# Design review: nanobody variants against a NIPSNAP domain-containing protein

The target is a NIPSNAP domain-containing protein from Betaproteobacteria.

Target sequence: MFVEQRTYTLVPGGVAEYLRLYAECGRAAQERVLGTMIGCFATEVGPLNQLVYLWAFDSLDTRARRRAALMADPEFGIFRGKVRHLLVRQENQILRQEIGGLLHAPQQAA

Starting nanobody, numbered sequentially along the chain: QVQLVESGGGLVQAGGSLRLSCAASGFTSSIGVMAWFRRAPGKEREFVANISLSDDSNFYTDSVKGRFTISRDHAKNTVSLQMNSLRPEDTAVYYCAADRPSKLYHDVYVYWGQGTRVTVSA

The two are predicted to dock like this:
């Protein structure tokens, strides 16, 4: 299993507006096309104005196909247009799972 | 490439107003967002306001909400910042910036103007 960590740095105070728009018009389309979201996190301590998304994929080929479909999806395109002005920086990292975690470990950190 | 040119800076008394303009030229068809940043003496450059060129959605940093208004001329690639109720702490060089939508860039704002100085005296 692979996990893509996507980190968005937003304008100061932009996290709340981004998440509002995501709930309204982004999340349903993104989950429909990308599949499994592990979670969406905001920085509690550390770099401010930052969202971190974790997405799970069975293979890098599956990721490549689903990302291409997402960028072509009209509903997600509307969301991207609405939030473009909130973004300052975008980064990603693709991780290979080494140790399983949260669903079966009683106290284990992922 | 894209060139951004700011104008409208100057000296103003506290409580006064200024209107900044930014003109974009060159290959501007890919620009989706234009923004104002500022750098006060001895500080890092900070976000002030931006506007989407597709739907005029805008966002302001908290310290300028209610005092500054960003707008654009739909017929031209020109963005303005109306600055009202100016305070000495608004003293800075104001920079115009524009994005370029690209998967290859980490930083969203890739085009920057030379800046226009705003001085607010007590």
């Amino acid at each position: 299993m692979f996990v893509e960590q996507r980190t968005y740095t937003l304008v100061p105070g932009g996290v709340a507006e981004y998440l509002r728009l995501y709930a309204e018009c982004g999340r349903a389309a993104q989950e429909r096309v990308l599949g499994t979201m592990i979670g969406c996190f905001a920085t509690e301590v550390g770099p401010l104005n930052q969202l971190v998304y974790l997405w799970a994929f069975d293979s890098l080929d599956t990721r490549a196909r689903r990302r291409a479909a997402l960028m072509a999806d009209p509903e997600f395109g509307i969301f991207r247009g609405k939030v473009r002005h909130l973004l300052v920086r975008q980064e990603n990292q693709i991780l290979r799972q080494e140790i399983g975690g949260l669903l079966h470990a009683p106290q284990q950190a992922a | 490439q894209v060139q951004l040119v700011e104008s409208g800076g100057g000296l103003v008394q506290a409580g006064g107003s200024l209107r900044l303009s930014c003109a974009a030229s060159g290959f501007t068809s890919s620009i989706g967002v234009m923004a104002w940043f500022r750098r006060a003496p001895g500080k890092e450059r900070e976000f002030v306001a931006n506007i989407s060129l597709s739907d005029d959605s805008n966002f302001y940093t908290d310290s300028v909400k209610g005092r500054f208004t960003i707008s654009r001329d739909h017929a031209k690639n020109t963005v303005s910042l109306q600055m009202n109720s100016l305070r000495p702490e608004d003293t800075a060089v104001y920079y115009c910036a524009a994005d370029r939508p690209s998967k290859l860039y980490h930083d969203v704002y890739v085009y920057w103007g030379q800046g226009t100085r705003v001085t607010v005296s007590a």

Every structure and every change in binding described here is a computed prediction, not a measurement.

## 1. His106Asp

Candidate His106Asp — predicted effect: unfavorable for binding. In the starting design, His106 in the binder's CDR3 forms a backbone-to-backbone hydrogen bond with target Gln90. With aspartate, the complex cannot be modelled reliably. Aspartate has the same backbone groups, so the side chain presumably matters too, perhaps by influencing how the loop sits. The starting design stays.

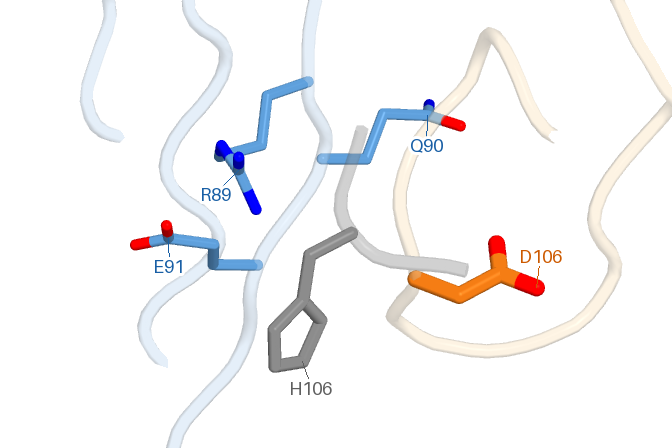
His106Asp near target Arg89, Gln90 and Glu91, with the old side chain in gray, the new one in orange and target residues in blue. Throughout, dashed lines are the polar contacts of just the one model drawn; the text follows the consensus of the predictions, so the two can differ.

## 2. Gly32Tyr

The short version for Gly32Tyr: likely worse binding. Gly32 in CDR1 only grazes target Arg84, and the tyrosine variant has no dependable placement on the target. A bulky aromatic ring may be hard to accommodate here, though the contacts do not establish that. The mutation is dropped.

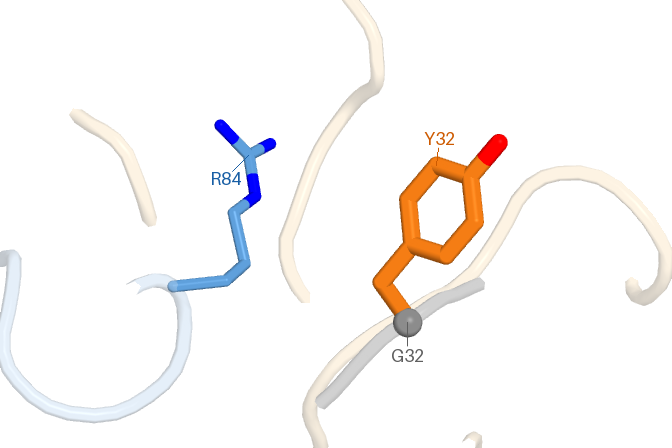
Gly32Tyr beside target Arg84.

## 3. Gly32Glu and Arg100Asp

For Gly32Glu with Arg100Asp, the predicted verdict is a gain. Binder positions 32 in CDR1 and 100 in CDR3 make only marginal contact with target Arg84, both before and after. Elsewhere, binder His106 now rests against target Glu91.

Both mutations make the binder more negative near a positive arginine, so better charge complementarity is plausible. No new salt bridge appears, however, and neither mutation can be credited alone. The pair is carried forward in the best design so far.

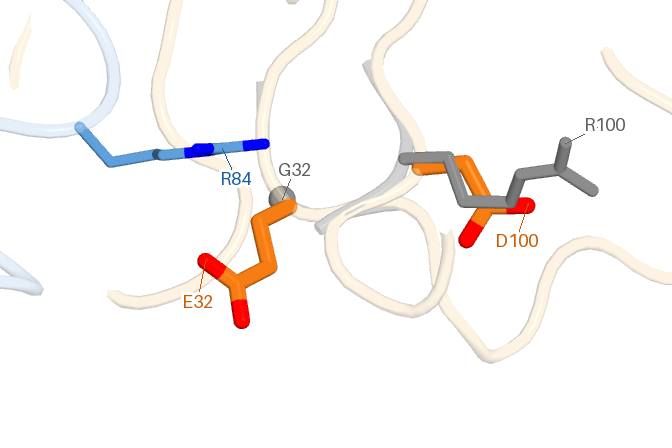
Gly32Glu and Arg100Asp with target Arg84.

## 4. Asn50Gln

Candidate Asn50Gln — predicted effect: strongly unfavorable for binding. Asn50 in CDR2 lies against target His85 and hydrogen-bonds to its backbone. Glutamine keeps the amide but adds a methylene, and the binding geometry becomes uncertain. This suggests that the hydrogen bond depends on the precise reach of asparagine, which is retained.

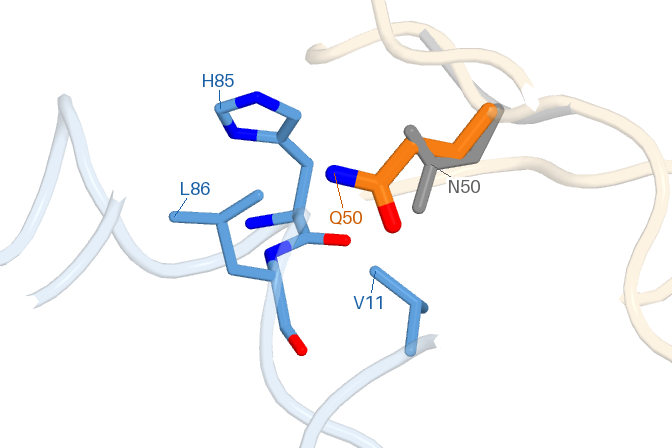
Asn50Gln laid onto the earlier design's pose, with target Val11, His85 and Leu86.

## 5. Phe59Asn and Asp100Phe

The short version for Phe59Asn with Asp100Phe: likely much worse binding. Phe59 in CDR2 covers target Val11, Gly13, Gly14 and Leu86, while binder Asp100 only brushes target Arg84. The double mutant yields no trustworthy complex. Removing a ring from a nonpolar patch could be costly, as could losing a negative charge near arginine, but this candidate cannot separate the two. Neither mutation is kept.

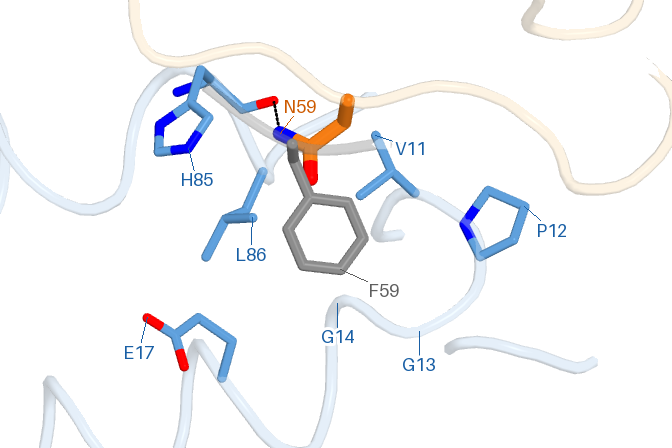
Phe59Asn among target Val11, Pro12, Gly13, Gly14 and Leu86.

## 6. Phe59Ile

Phe59Ile is assessed alone, and the predicted verdict is a loss. Isoleucine preserves the binder's contacts with target Val11 and Gly13 but gives up those with Gly14 and Leu86. Hydrophobic character alone seems insufficient: glycines leave the target backbone exposed, and a flat ring probably covers such a surface better than a short, branched chain. Phe59 stays.

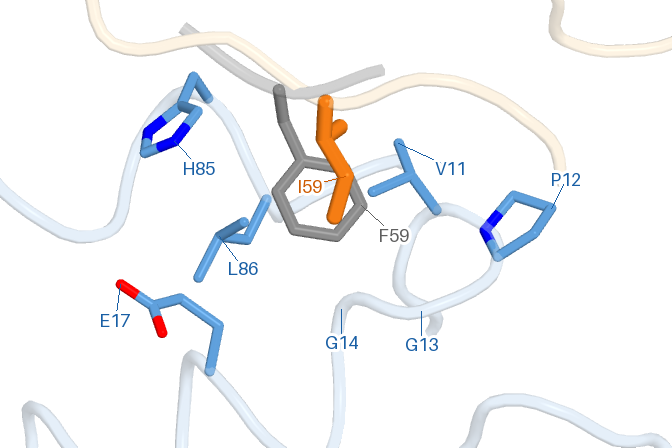
Phe59Ile with target Val11, Gly13, Gly14, Leu86 and their neighbors.

## 7. Asp55Asn

Candidate Asp55Asn — predicted effect: favorable for binding. Asp55 in CDR2 has no consistent contact with the target, whereas asparagine hydrogen-bonds to the backbone of target Gly81, in a helix. The two side chains are almost the same size, but the amide can donate a hydrogen bond to a backbone carbonyl, which a charged carboxylate cannot. That probably explains the gain, and Asn55 joins the best design so far.

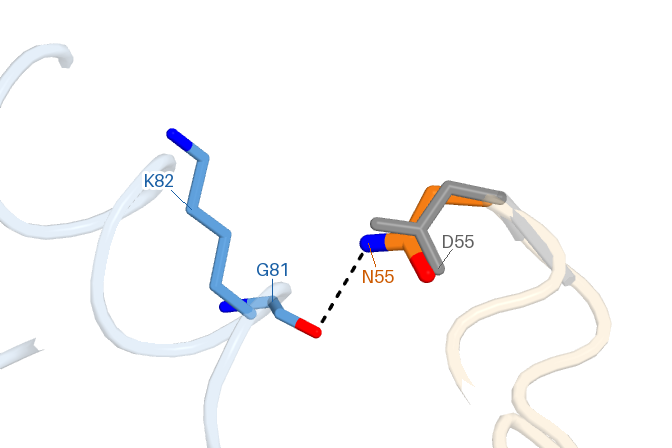
Asp55Asn beside target Gly81 and Lys82.

## 8. Tyr109Trp

The short version for Tyr109Trp: likely far worse binding. Tyr109 in CDR3 makes only glancing contact with target His85, Leu87 and Val88, yet tryptophan leaves the binder without a convincing placement. Such light contacts do not explain so large a loss, although the bigger ring might crowd the interface or disturb the loop. Tyr109 is retained.

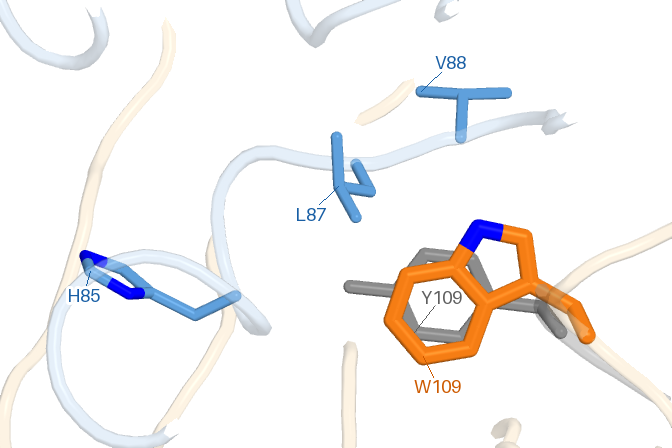
Tyr109Trp near target His85, Leu87 and Val88.

## 9. His106Thr

For His106Thr, the computed verdict is a loss. In the best design so far, binder His106 both bonds to the backbone of target Gln90 and leans on Glu91. Threonine keeps the backbone hydrogen bond but loses the Glu91 contact. Together with the aspartate result, this suggests that the imidazole ring offers a fit that shorter side chains lack. His106 stays.

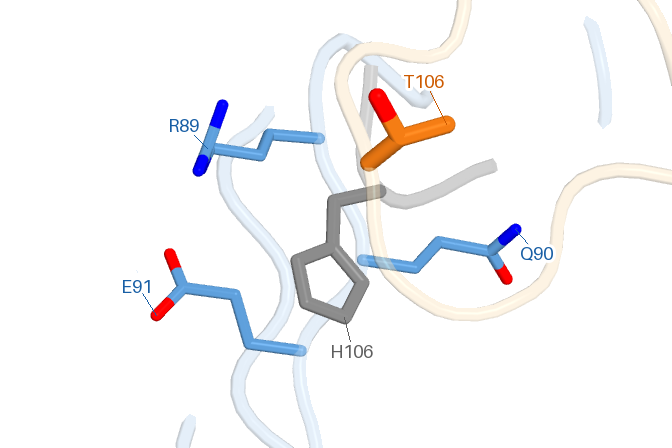
His106Thr alongside target Arg89, Gln90 and Glu91.

## 10. Asp107Gly

Candidate Asp107Gly — predicted effect: strongly unfavorable for binding. Asp107 in CDR3 forms a salt bridge with Arg89 on a target strand, and with glycine no reliable complex emerges. The mutation removes the charge and may also loosen the loop between binder residues 106 and 108, which both bond to the target backbone. Either effect could contribute, and Asp107 is kept.

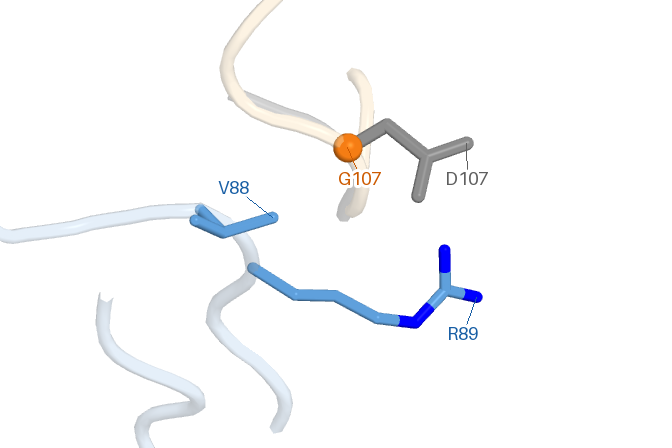
Asp107Gly with target Val88 and Arg89.

## 11. Asn55Leu

The short version for Asn55Leu: likely worse binding. The binder exchanges its hydrogen bond to the backbone of target Gly81 for packing against target Lys82. Like the original aspartate, leucine has no side-chain donor, and its new contact apparently does not make up the difference. Asn55 remains.

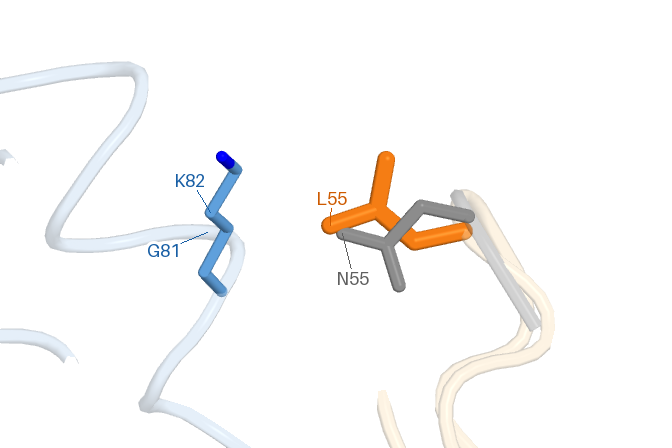
Asn55Leu next to target Gly81 and Lys82.

## 12. Pro101Glu and His106Gln

For Pro101Glu with His106Gln, both in CDR3, the predicted verdict is a large loss. Pro101 touches target Arg84 only lightly in the best design so far, while glutamate sits against it and adds a salt bridge to target Arg80. Binder Gln106, however, merely skims target Gln90, losing both the backbone hydrogen bond and the Glu91 contact. The bond from binder Asn55 to target Gly81 also disappears.

A new salt bridge can thus accompany a poorer interface overall, perhaps because the binder shifts. The loss cannot be assigned to either mutation alone, and both are dropped.

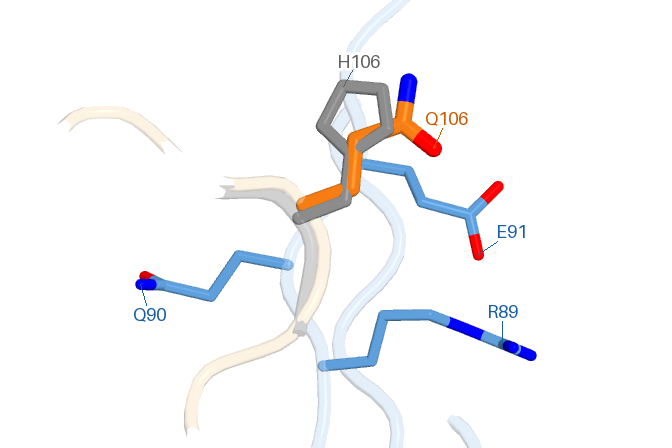
His106Gln near target Arg89, Gln90 and Glu91.

## 13. Val108Trp

Candidate Val108Trp — expected effect: strongly unfavorable for binding. Val108 in CDR3 nestles against target Leu87, Val88 and Arg89, and its backbone hydrogen-bonds to that of Val88. The tryptophan variant cannot be placed with confidence. Valine is compact and suits strand-like pairing, whereas an indole may force the backbones apart. Val108 stays.

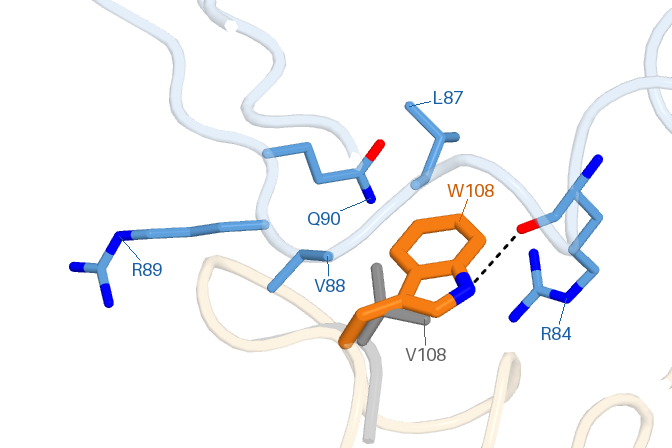
Val108Trp among target Arg84, Leu87, Val88, Arg89 and Gln90.

## 14. Val33Tyr

The short version for Val33Tyr: likely much worse binding. Val33 in CDR1 rests against the target helix at Arg84 and His85. With tyrosine, the arrangement of the complex is unresolved, plausibly because a space that suits valine cannot hold a long aromatic side chain. The mutation is not carried forward.

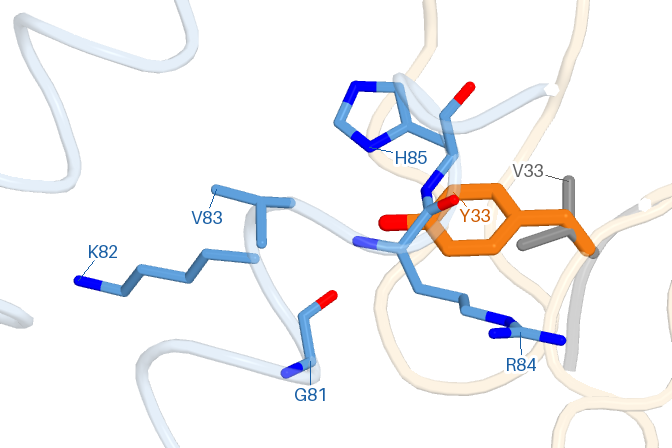
Val33Tyr laid onto the earlier design's pose, with target residues Gly81 through His85.

## 15. Phe59Trp

For Phe59Trp, the predicted verdict is a gain. Tryptophan keeps the CDR2 contacts with target Val11, Gly13, Gly14 and Leu86, extends to Glu17, and hydrogen-bonds to the backbone of Pro12. The indole offers a broader flat face and an NH donor that phenylalanine lacks. Both probably help, consistent with the loss when isoleucine covers less of this patch. Trp59 enters the best design so far.

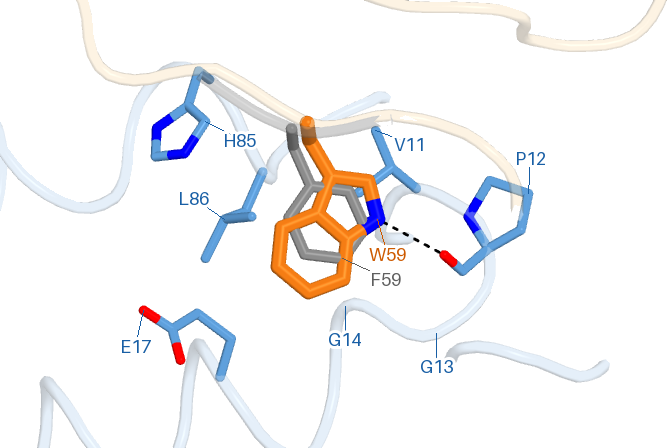
Phe59Trp with target Val11, Pro12, Gly13, Gly14, Glu17 and Leu86.

## 16. Asn50Ala

Candidate Asn50Ala — predicted effect: strongly unfavorable for binding. Alanine removes the CDR2 amide that bonds to the backbone of target His85, along with much of the side chain lying against that residue. No dependable binding geometry results. Shortening the side chain, like lengthening it, appears to sacrifice a closely fitted interaction, and Asn50 stays.

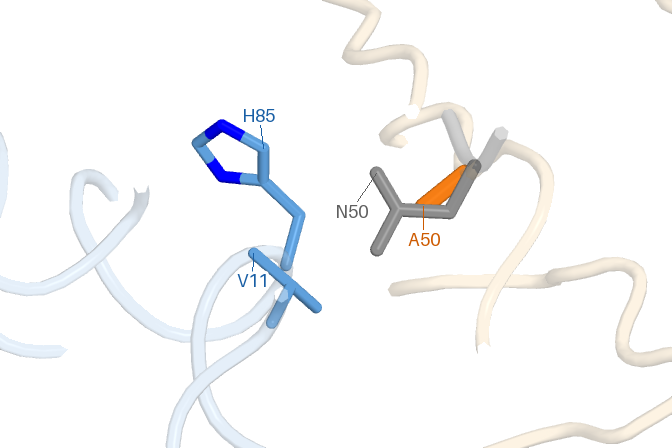
Asn50Ala near target Val11 and His85.

## 17. Asn50Ile

The short version for Asn50Ile: likely far worse binding. Isoleucine is roughly the size of asparagine, but its branched, nonpolar side chain cannot hydrogen-bond to the backbone of target His85. The modelled complex is again uncertain. Taken together, glutamine, alanine and isoleucine suggest that this binder position needs both a polar group and a particular length. Asn50 is kept.

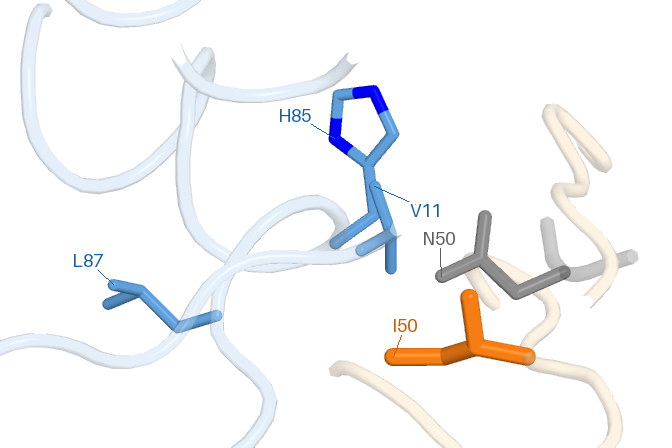
Asn50Ile with target Val11, His85 and Leu87.

## The best design and what the target wants

The best design overall is candidate 15, which carries Gly32Glu, Asp55Asn, Phe59Trp and Arg100Asp. It is predicted to bind far better than the start, and its interface is modelled with confidence.

Final sequence: QVQLVESGGGLVQAGGSLRLSCAASGFTSSIEVMAWFRRAPGKEREFVANISLSNDSNWYTDSVKGRFTISRDHAKNTVSLQMNSLRPEDTAVYYCAADDPSKLYHDVYVYWGQGTRVTVSA

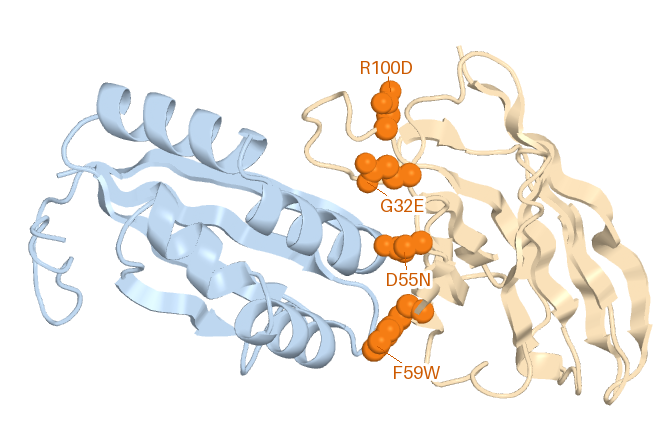
The whole final complex, with the target in pale blue, the binder in pale orange and the side chains that differ from the start as orange spheres.

Along the target helix from Gly81 to His85, the predictions favor compact, precisely placed side chains. Binder Asn50 and Asn55 supply amides that bond to the target backbone, Val33 fits against Arg84 and His85, and Asp99 forms a salt bridge with Arg84. Binder Ser57 and Pro101 add packing. The acidic binder residues Glu32 and Asp100 are favored nearby, though only shown to help as a pair.

On the target patch formed by Val11 to Gly14 and Leu86, the predictions favor a broad aromatic at binder position 59, with tryptophan ahead of phenylalanine and isoleucine behind both. Framework Phe47 lies against target Val11 and Pro12. Like Ser57 and Asp99, it is never varied, so its role rests on modelled contacts alone.

Along the target strand from Val88 to Glu91, the favored CDR3 keeps its backbone pairing, with His106 against target Glu91, Asp107 opposite target Arg89 and a compact Val108.

The predictions argue against large aromatics at binder positions 32, 33 and 108, tryptophan at 109 and glycine at 107. They also disfavor replacing Asn50 or His106, and giving up a hydrogen bond to the target backbone in exchange for a new side-chain contact.